# Changing an antibody's interface with a BolA-like protein

The target is a BolA-like protein from Gammaproteobacteria: MSPEKIREMIQSVIEDAQVKMTGEDCNFAIEVISASFEGKSPLQRHRMVNDIFKDEFASGALHALSIKTKLPE

Starting antibody Fv, with heavy (HC) and light (LC) chains each numbered sequentially: VH: EVQLVQSGAEVKKPGASVKVSCKASGYTFTKYIMHWVRQAPGQGLEWIGGIFTDSGETYYRRKFQGRVTMTADTSTSTVYMELSSLRSEDTAVYYCARLRLSVGDYTIALDYWGQGTLVTVSS VL: DVQVTQSPSSLSASVGDRVTITCRSSQSLVNSHGNNDLSWYLHKPGKAPQLLIYDASTRASGVPDRFSGSGSGTDFTLTISSLQPEDFATYYCLQLYDDPFTFGQGTKVEIK

The two are predicted to dock like this:
Amino acid sequence: MSPEKIREMIQSVIEDAQVKMTGEDCNFAIEVISASFEGKSPLQRHRMVNDIFKDEFASGALHALSIKTKLPE
Amino acid sequence: EVQLVQSGAEVKKPGASVKVSCKASGYTFTKYIMHWVRQAPGQGLEWIGGIFTDSGETYYRRKFQGRVTMTADTSTSTVYMELSSLRSEDTAVYYCARLRLSVGDYTIALDYWGQGTLVTVSS
Amino acid sequence: DVQVTQSPSSLSASVGDRVTITCRSSQSLVNSHGNNDLSWYLHKPGKAPQLLIYDASTRASGVPDRFSGSGSGTDFTLTISSLQPEDFATYYCLQLYDDPFTFGQGTKVEIK
């Protein structure tokens, strides 16, 4: 699982997302910034991003993902 | 071993504020969301809200919005919950509880709980 | 808001009895991964609540196998196959599908 693939997958669902990330292989920390989070609780936002990777967690392509979500400044 | 240790019992008058602490140990503090739950005498458990311990971002049950403030101090691995404008109805045992959102199989639970803090609001 | 309703509110049983507690949700608790965001807790006065079951049917670590959960979607059951003296407690279901998160009203199990 590459940083470029993770960013592409997020942006395919949350088109305006800005993604900051660290980590490698299958263990990543990400911060996702999107106006699409407007009107959603922090846990709803977290689940929106988590849900994108359901197949990758199931297959083991992604083992750990630390997610932070923010609205644009 | 995961432990959540809360501050001691408090007695307050109506209109005052209370601040309850929850010190975490035995795990990476910033990896988990912390929730607060209370139980008034003779009543069931009631969810109050939660805090992302890494960012400090919070979300509250609507009835507490404007009266509750949760904060996290990563240097001490401690979460605080402050409830203001106390009423007799706020008399309860207050619990912190760790929210686990499992990576991979997407299971969710409150897996570890603090021992509880009795807050008594007497007129 | 998602509501959960427990039944019964209380019961009395003897050691060795089979006990069944139900929890019904106002909407499906199945998340996008097919898991149920429903968990069961045991709570004794003066003690911290204890996680028993998550994902509707998975026992938490260290929980005796006499505790089992079943159901999916909106209807869930906690079963204690052979009640022990230490099982006197109040039991709660909790939905963690969407905020505000809500507990059932509780089921007090009294040992005869």

Every structure and binding outcome here is predicted from a modelled interface, not measured.

## Variant 1

Q: HC F52 rests against target P42 and H46, and HC V103 against target F57. What do HC F52V and HC V103W do together?

A: The modelled interaction gets weaker, so the starting design remains the baseline. No reliable pose emerges. Valine may be too short to replace the phenyl ring, or tryptophan too bulky for its site.

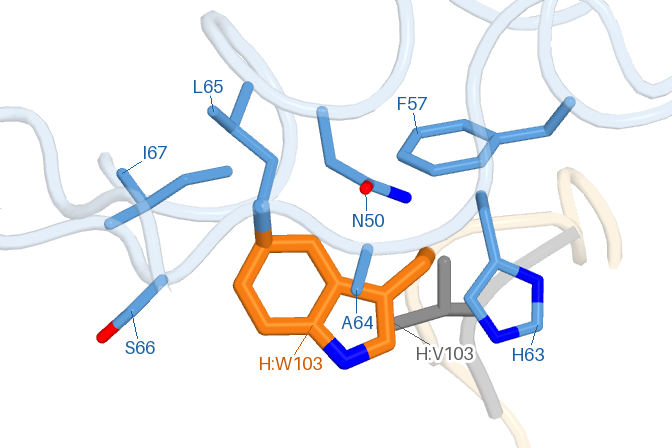
HC V103W is shown near target N50, F57 and H63 to I67, with the old side chain gray, the new orange and the target blue. These views use one predicted model apiece and draw its polar contacts as dashes; only those that persist from model to model count as bonds in the text.

## Variant 2

Q: HC F52 touches target P42 and H46, and HC Y59 touches P42 and L43. LC H33 meets target K54, and LC D37 forms a salt bridge with R47. How do HC F52M, HC Y59H, LC H33A and LC D37W fare?

A: They score far below the baseline, with no dependable pose. Giving up both aromatic packing and a charge pair is a plausible cause.

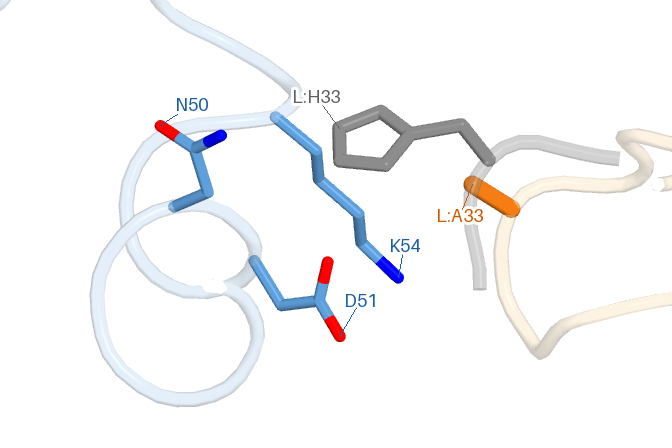
LC H33A is overlaid on the earlier pose beside target N50, D51 and K54.

## Variant 3

Q: HC K31 has no steady contact, and HC G104 grazes target F57. HC E57 touches target P42 and pairs with R45, while LC D98 hydrogen-bonds to Q44. What follows from HC K31R, HC E57S, HC G104I and LC D98T?

A: The variant comes out ahead in the prediction and becomes the baseline. HC R31 packs against and hydrogen-bonds to target H63, and HC I104 makes a backbone hydrogen bond to K54. HC S57 and LC T98 only brush target K68 and Q44, respectively. The added contacts may outweigh the lost salt bridge, though no change is isolated.

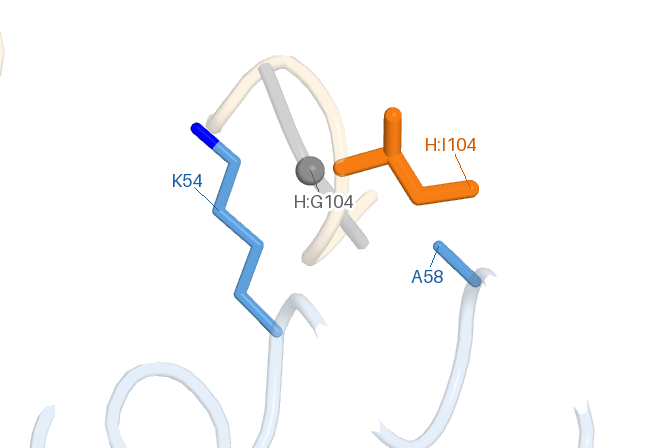
HC G104I appears with target K54 and A58, the old binder overlaid on the new pose.

## Variant 4

Q: Neither HC S55 nor LC S32 touches the target consistently. Do HC S55T and LC S32I matter?

A: The pair is predicted to be beneficial and joins the baseline. HC T55 lies against target K68, perhaps helped by its extra methyl group. LC I32 finds no steady partner, but an indirect contribution remains possible.

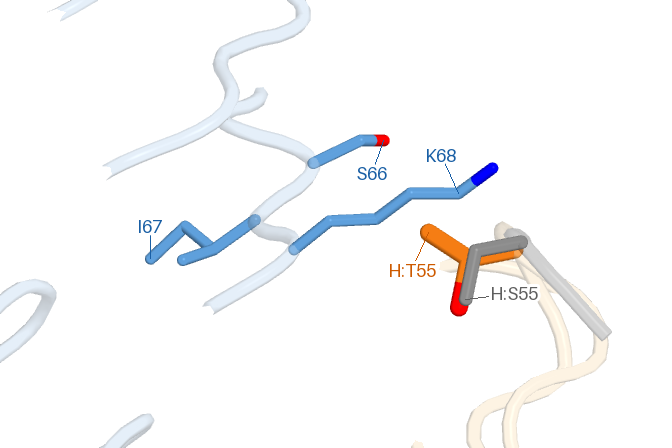
HC S55T sits beside target S66, I67 and K68.

## Variant 5

Q: HC F52 covers target P42, L43 and H46, while HC Y106 engages R47, D51 and K54. HC I108 leans on target R47, and LC H33 hydrogen-bonds to D51. What happens with HC F52L, HC Y106S, HC I108D and LC H33D?

A: This variant is expected to be a much weaker binder. HC D108 and LC D33 form salt bridges with target R47 and K54, respectively, but LC D37 loses its own to R47. HC L52 keeps only target H46, and HC S106 scarcely reaches K54. New charge pairs apparently cannot make up for the lost packing along this helix.

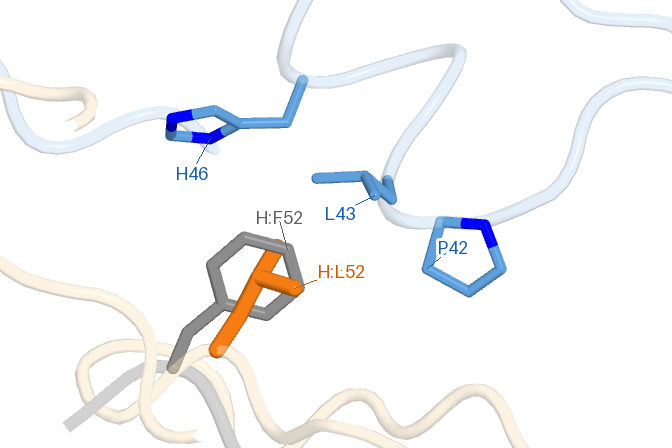
HC F52L is drawn with target P42, L43 and H46.

## Variant 6

Q: HC Y59 contacts target P42, and LC D37 pairs with R47. HC V103 touches target D51, K54 and F57, while HC I104 engages K54, F57 and A58. How do HC Y59W, HC V103W, HC I104D and LC D37Q compare with the baseline?

A: They come out far behind in the prediction, and the pose shifts. HC W59 spans target S41 to L43, and HC W103 meets N50 and F57. However, HC D104 has no steady contact and LC Q37 only grazes target R47. Neutral glutamine cannot keep the salt bridge, which probably contributes.

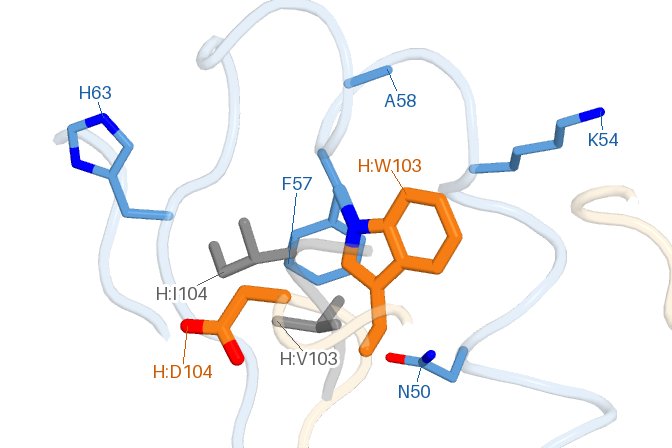
HC V103W and HC I104D appear near target N50, K54, F57 and A58, the old binder overlaid on the new pose.

## Variant 7

Q: Target L43 is lightly touched by HC I33 and more fully by LC F101. What is the effect of HC I33M with LC F101M?

A: The pair is predicted to be deleterious. Both methionines merely brush target L43, which also loses its packing with HC F52 and HC L99. A looser fit around this hydrophobic side chain may be responsible.

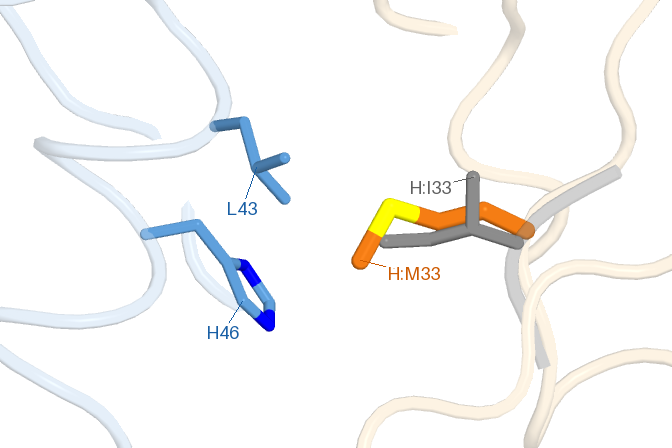
HC I33M lies near target L43 and H46.

## Variant 8

Q: HC Y59 rests on target P42, and LC D37 pairs with R47. Where do HC Y59L and LC D37Q leave the design?

A: It scores far below the baseline and cannot be placed reliably. Aromatic rings pack well against proline and aspartate complements arginine, so either loss could matter.

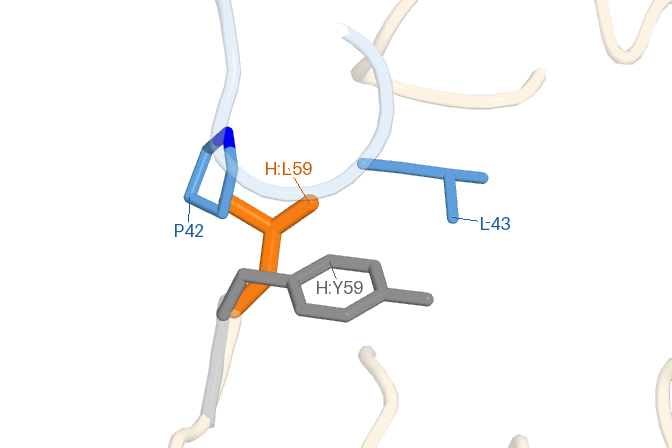
HC Y59L is overlaid on the earlier pose beside target P42 and L43.

## Variant 9

Q: LC N31 and LC L96 graze target R47, LC D99 hydrogen-bonds to S41, and LC F101 touches L43. What do LC N31D, LC L96E, LC D99Y and LC F101I produce?

A: The modelled interaction gets much weaker, and the pose is too uncertain to explain why. Extra acids near LC D37 might repel it, or tyrosine might crowd target S41.

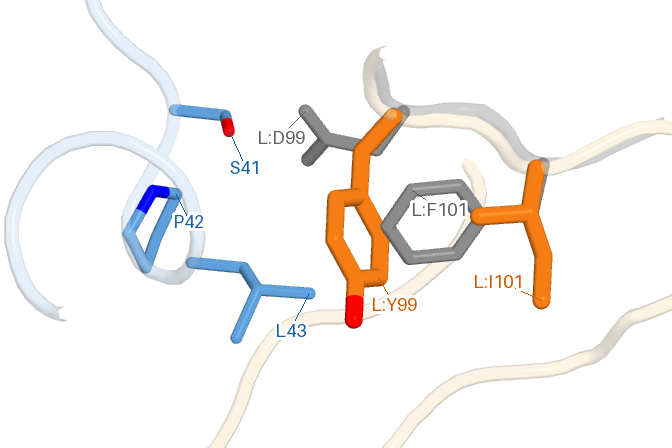
LC D99Y and LC F101I are overlaid on the earlier pose by target S41, P42 and L43.

## Variant 10

Q: HC F52 contacts target P42, L43 and H46, and HC T55 contacts K68. LC Y97 brushes target Q44, to which LC T98 hydrogen-bonds. How do HC F52H, HC T55Y, LC Y97S and LC T98Y perform?

A: A much weaker binder is expected, and no trustworthy pose results. Histidine is more polar than phenylalanine, and the tyrosines may not fit where compact threonines sit.

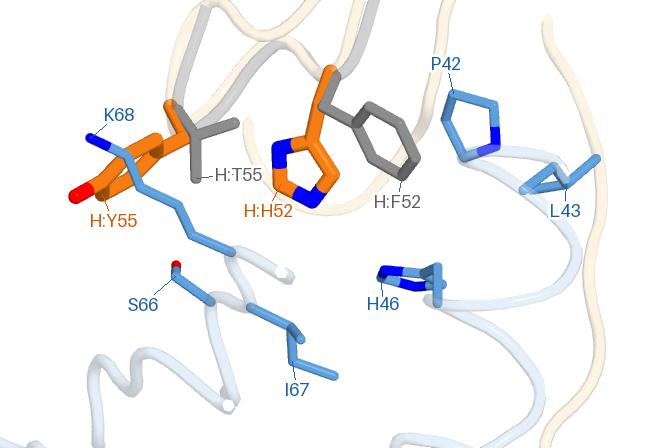
HC T55Y and HC F52H are overlaid on the earlier pose near target P42, H46, S66 and K68.

## Variant 11

Q: LC N31 grazes target R47, and LC F101 lies against L43. What comes of LC N31G with LC F101T?

A: The modelled interaction gets stronger, and both changes enter the baseline. Neither new residue contacts the target steadily, while target L43 gains packing from HC I108 and loses it from HC F52. The contacts do not clearly explain the gain, though smaller residues may let neighbouring loops settle.

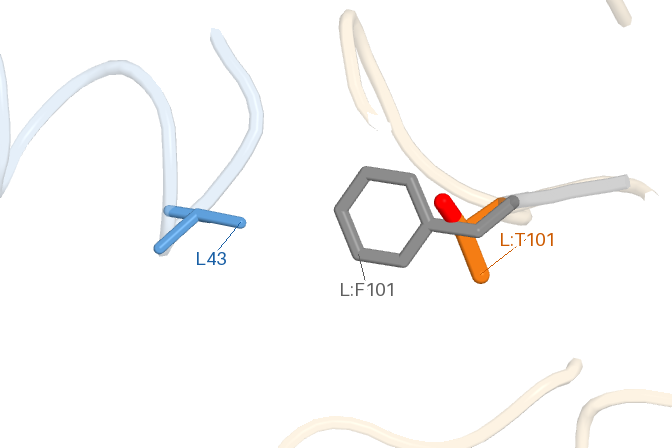
LC F101T is shown with target L43.

## Variant 12

Q: HC I33 brushes target L43, HC F52 touches P42 and H46, and HC Y59 touches P42. HC I104 makes a backbone hydrogen bond to target K54. What do HC I33L, HC F52V, HC Y59F and HC I104W yield?

A: The set is predicted to be strongly deleterious, with no convincing pose. It shares HC F52V with variant 1, which suggests, without proving, that this ring matters.

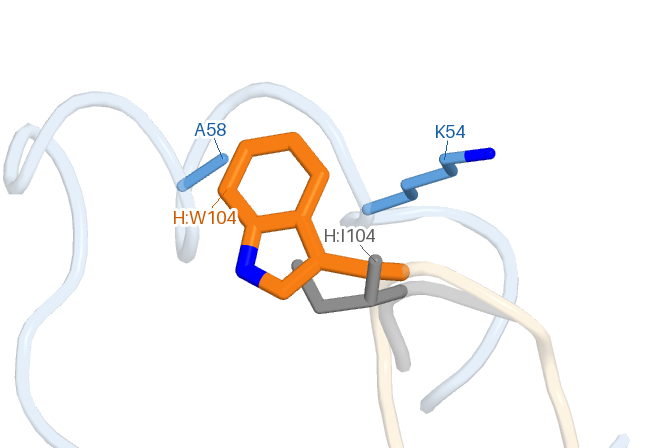
HC I104W is overlaid on the earlier pose near target K54 and A58.

## Variant 13

Q: Target R47 packs against HC L101 and pairs with LC D37. How does the design respond to HC L101F and LC D37L?

A: It comes out far behind in the prediction. The pose moves, HC F101 meets target H46 instead, and LC L37 has no steady partner. HC I108 also lets go of target R47, so losing the arginine's packing and countercharge is a likely cause.

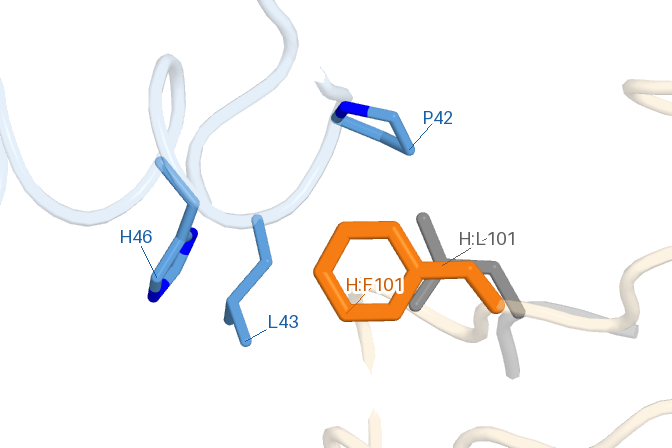
HC L101F appears with target P42, L43 and H46, the old binder overlaid on the new pose.

## Variant 14

Q: HC T55 touches target K68, and HC I104 has its backbone bond to K54. HC I108 packs against target L43 and R47, which LC L96 only skims. What results from HC T55S, HC I104G, HC I108D and LC L96N?

A: The variant scores far below the baseline, and its placement is uncertain. Glycine may loosen the HC loop, while aspartate and asparagine probably suit the nonpolar target L43 poorly.

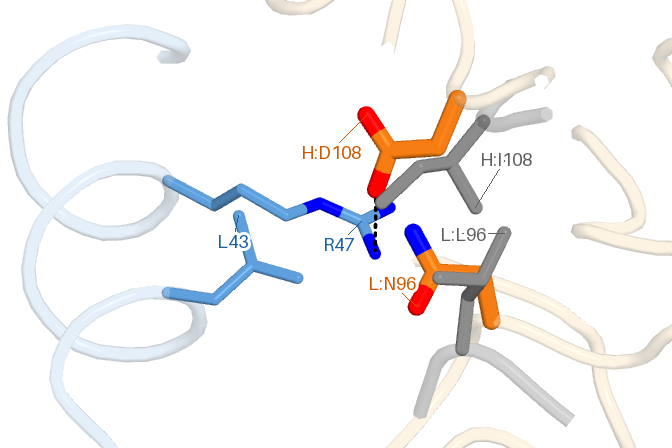
HC I108D and LC L96N are drawn beside target L43 and R47.

## Variant 15

Q: HC T55 touches target K68, HC V103 touches F57, and LC D99 touches S41. HC Y106 engages target R47, D51 and K54. What happens with HC T55R, HC V103W, HC Y106W and LC D99Y?

A: The modelled interaction gets much weaker, leaving no reliable pose. Every replacement is larger, so crowding is plausible, and arginine may also repel target K68.

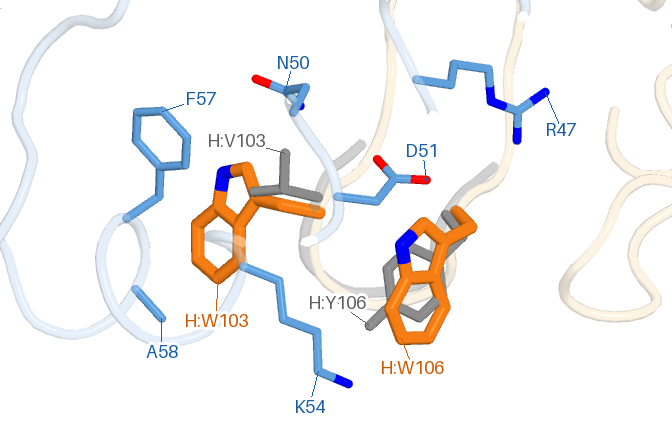
HC Y106W and HC V103W appear near target R47, D51, K54 and F57.

## What the predictions favor

Variant 11 is the best design and is expected to be a far stronger binder than the start. It carries K31R, S55T, E57S and G104I in HC, and N31G, S32I, D98T and F101T in LC.

Final sequence: VH: EVQLVQSGAEVKKPGASVKVSCKASGYTFTRYIMHWVRQAPGQGLEWIGGIFTDTGSTYYRRKFQGRVTMTADTSTSTVYMELSSLRSEDTAVYYCARLRLSVIDYTIALDYWGQGTLVTVSS VL: DVQVTQSPSSLSASVGDRVTITCRSSQSLVGIHGNNDLSWYLHKPGKAPQLLIYDASTRASGVPDRFSGSGSGTDFTLTISSLQPEDFATYYCLQLYTDPTTFGQGTKVEIK

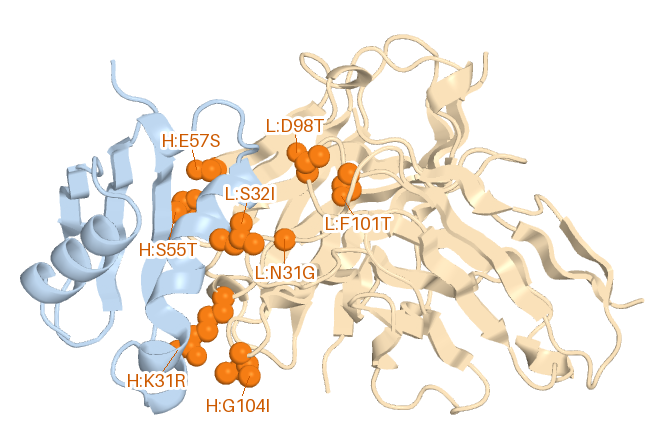
The final complex shows the target in pale blue, the binder in pale orange and side chains that differ from the start as orange spheres.

The predictions favor hydrophobic and aromatic cover along the target's helical face. HC F52 and HC Y59 set rings against target P42, with HC F52 also reaching H46. Aliphatic HC L99, HC L101 and HC I108 together cover target L43 and R47, while acidic LC D37 supplies the arginine's countercharge. Further along, HC Y106 lies on target D51 and K54, compact HC V103 meets F57, and HC I104 makes a backbone bond to K54.

At the edges, the favored design uses polar side chains: HC R31 at the backbone of target H63, HC D54 at S66, HC T55 at K68 and LC D99 at S41. LC position 101 needs no ring, at least alongside LC G31.

The predictions disfavor every variant that replaces LC D37, HC F52, HC Y59 or HC Y106, and every one carrying HC V103W, HC I108D or LC D99Y. These changes always come with others, so their individual costs are inferred. The pattern favors keeping the salt bridge and these HC rings, and avoiding extra bulk or charge at the aliphatic contacts.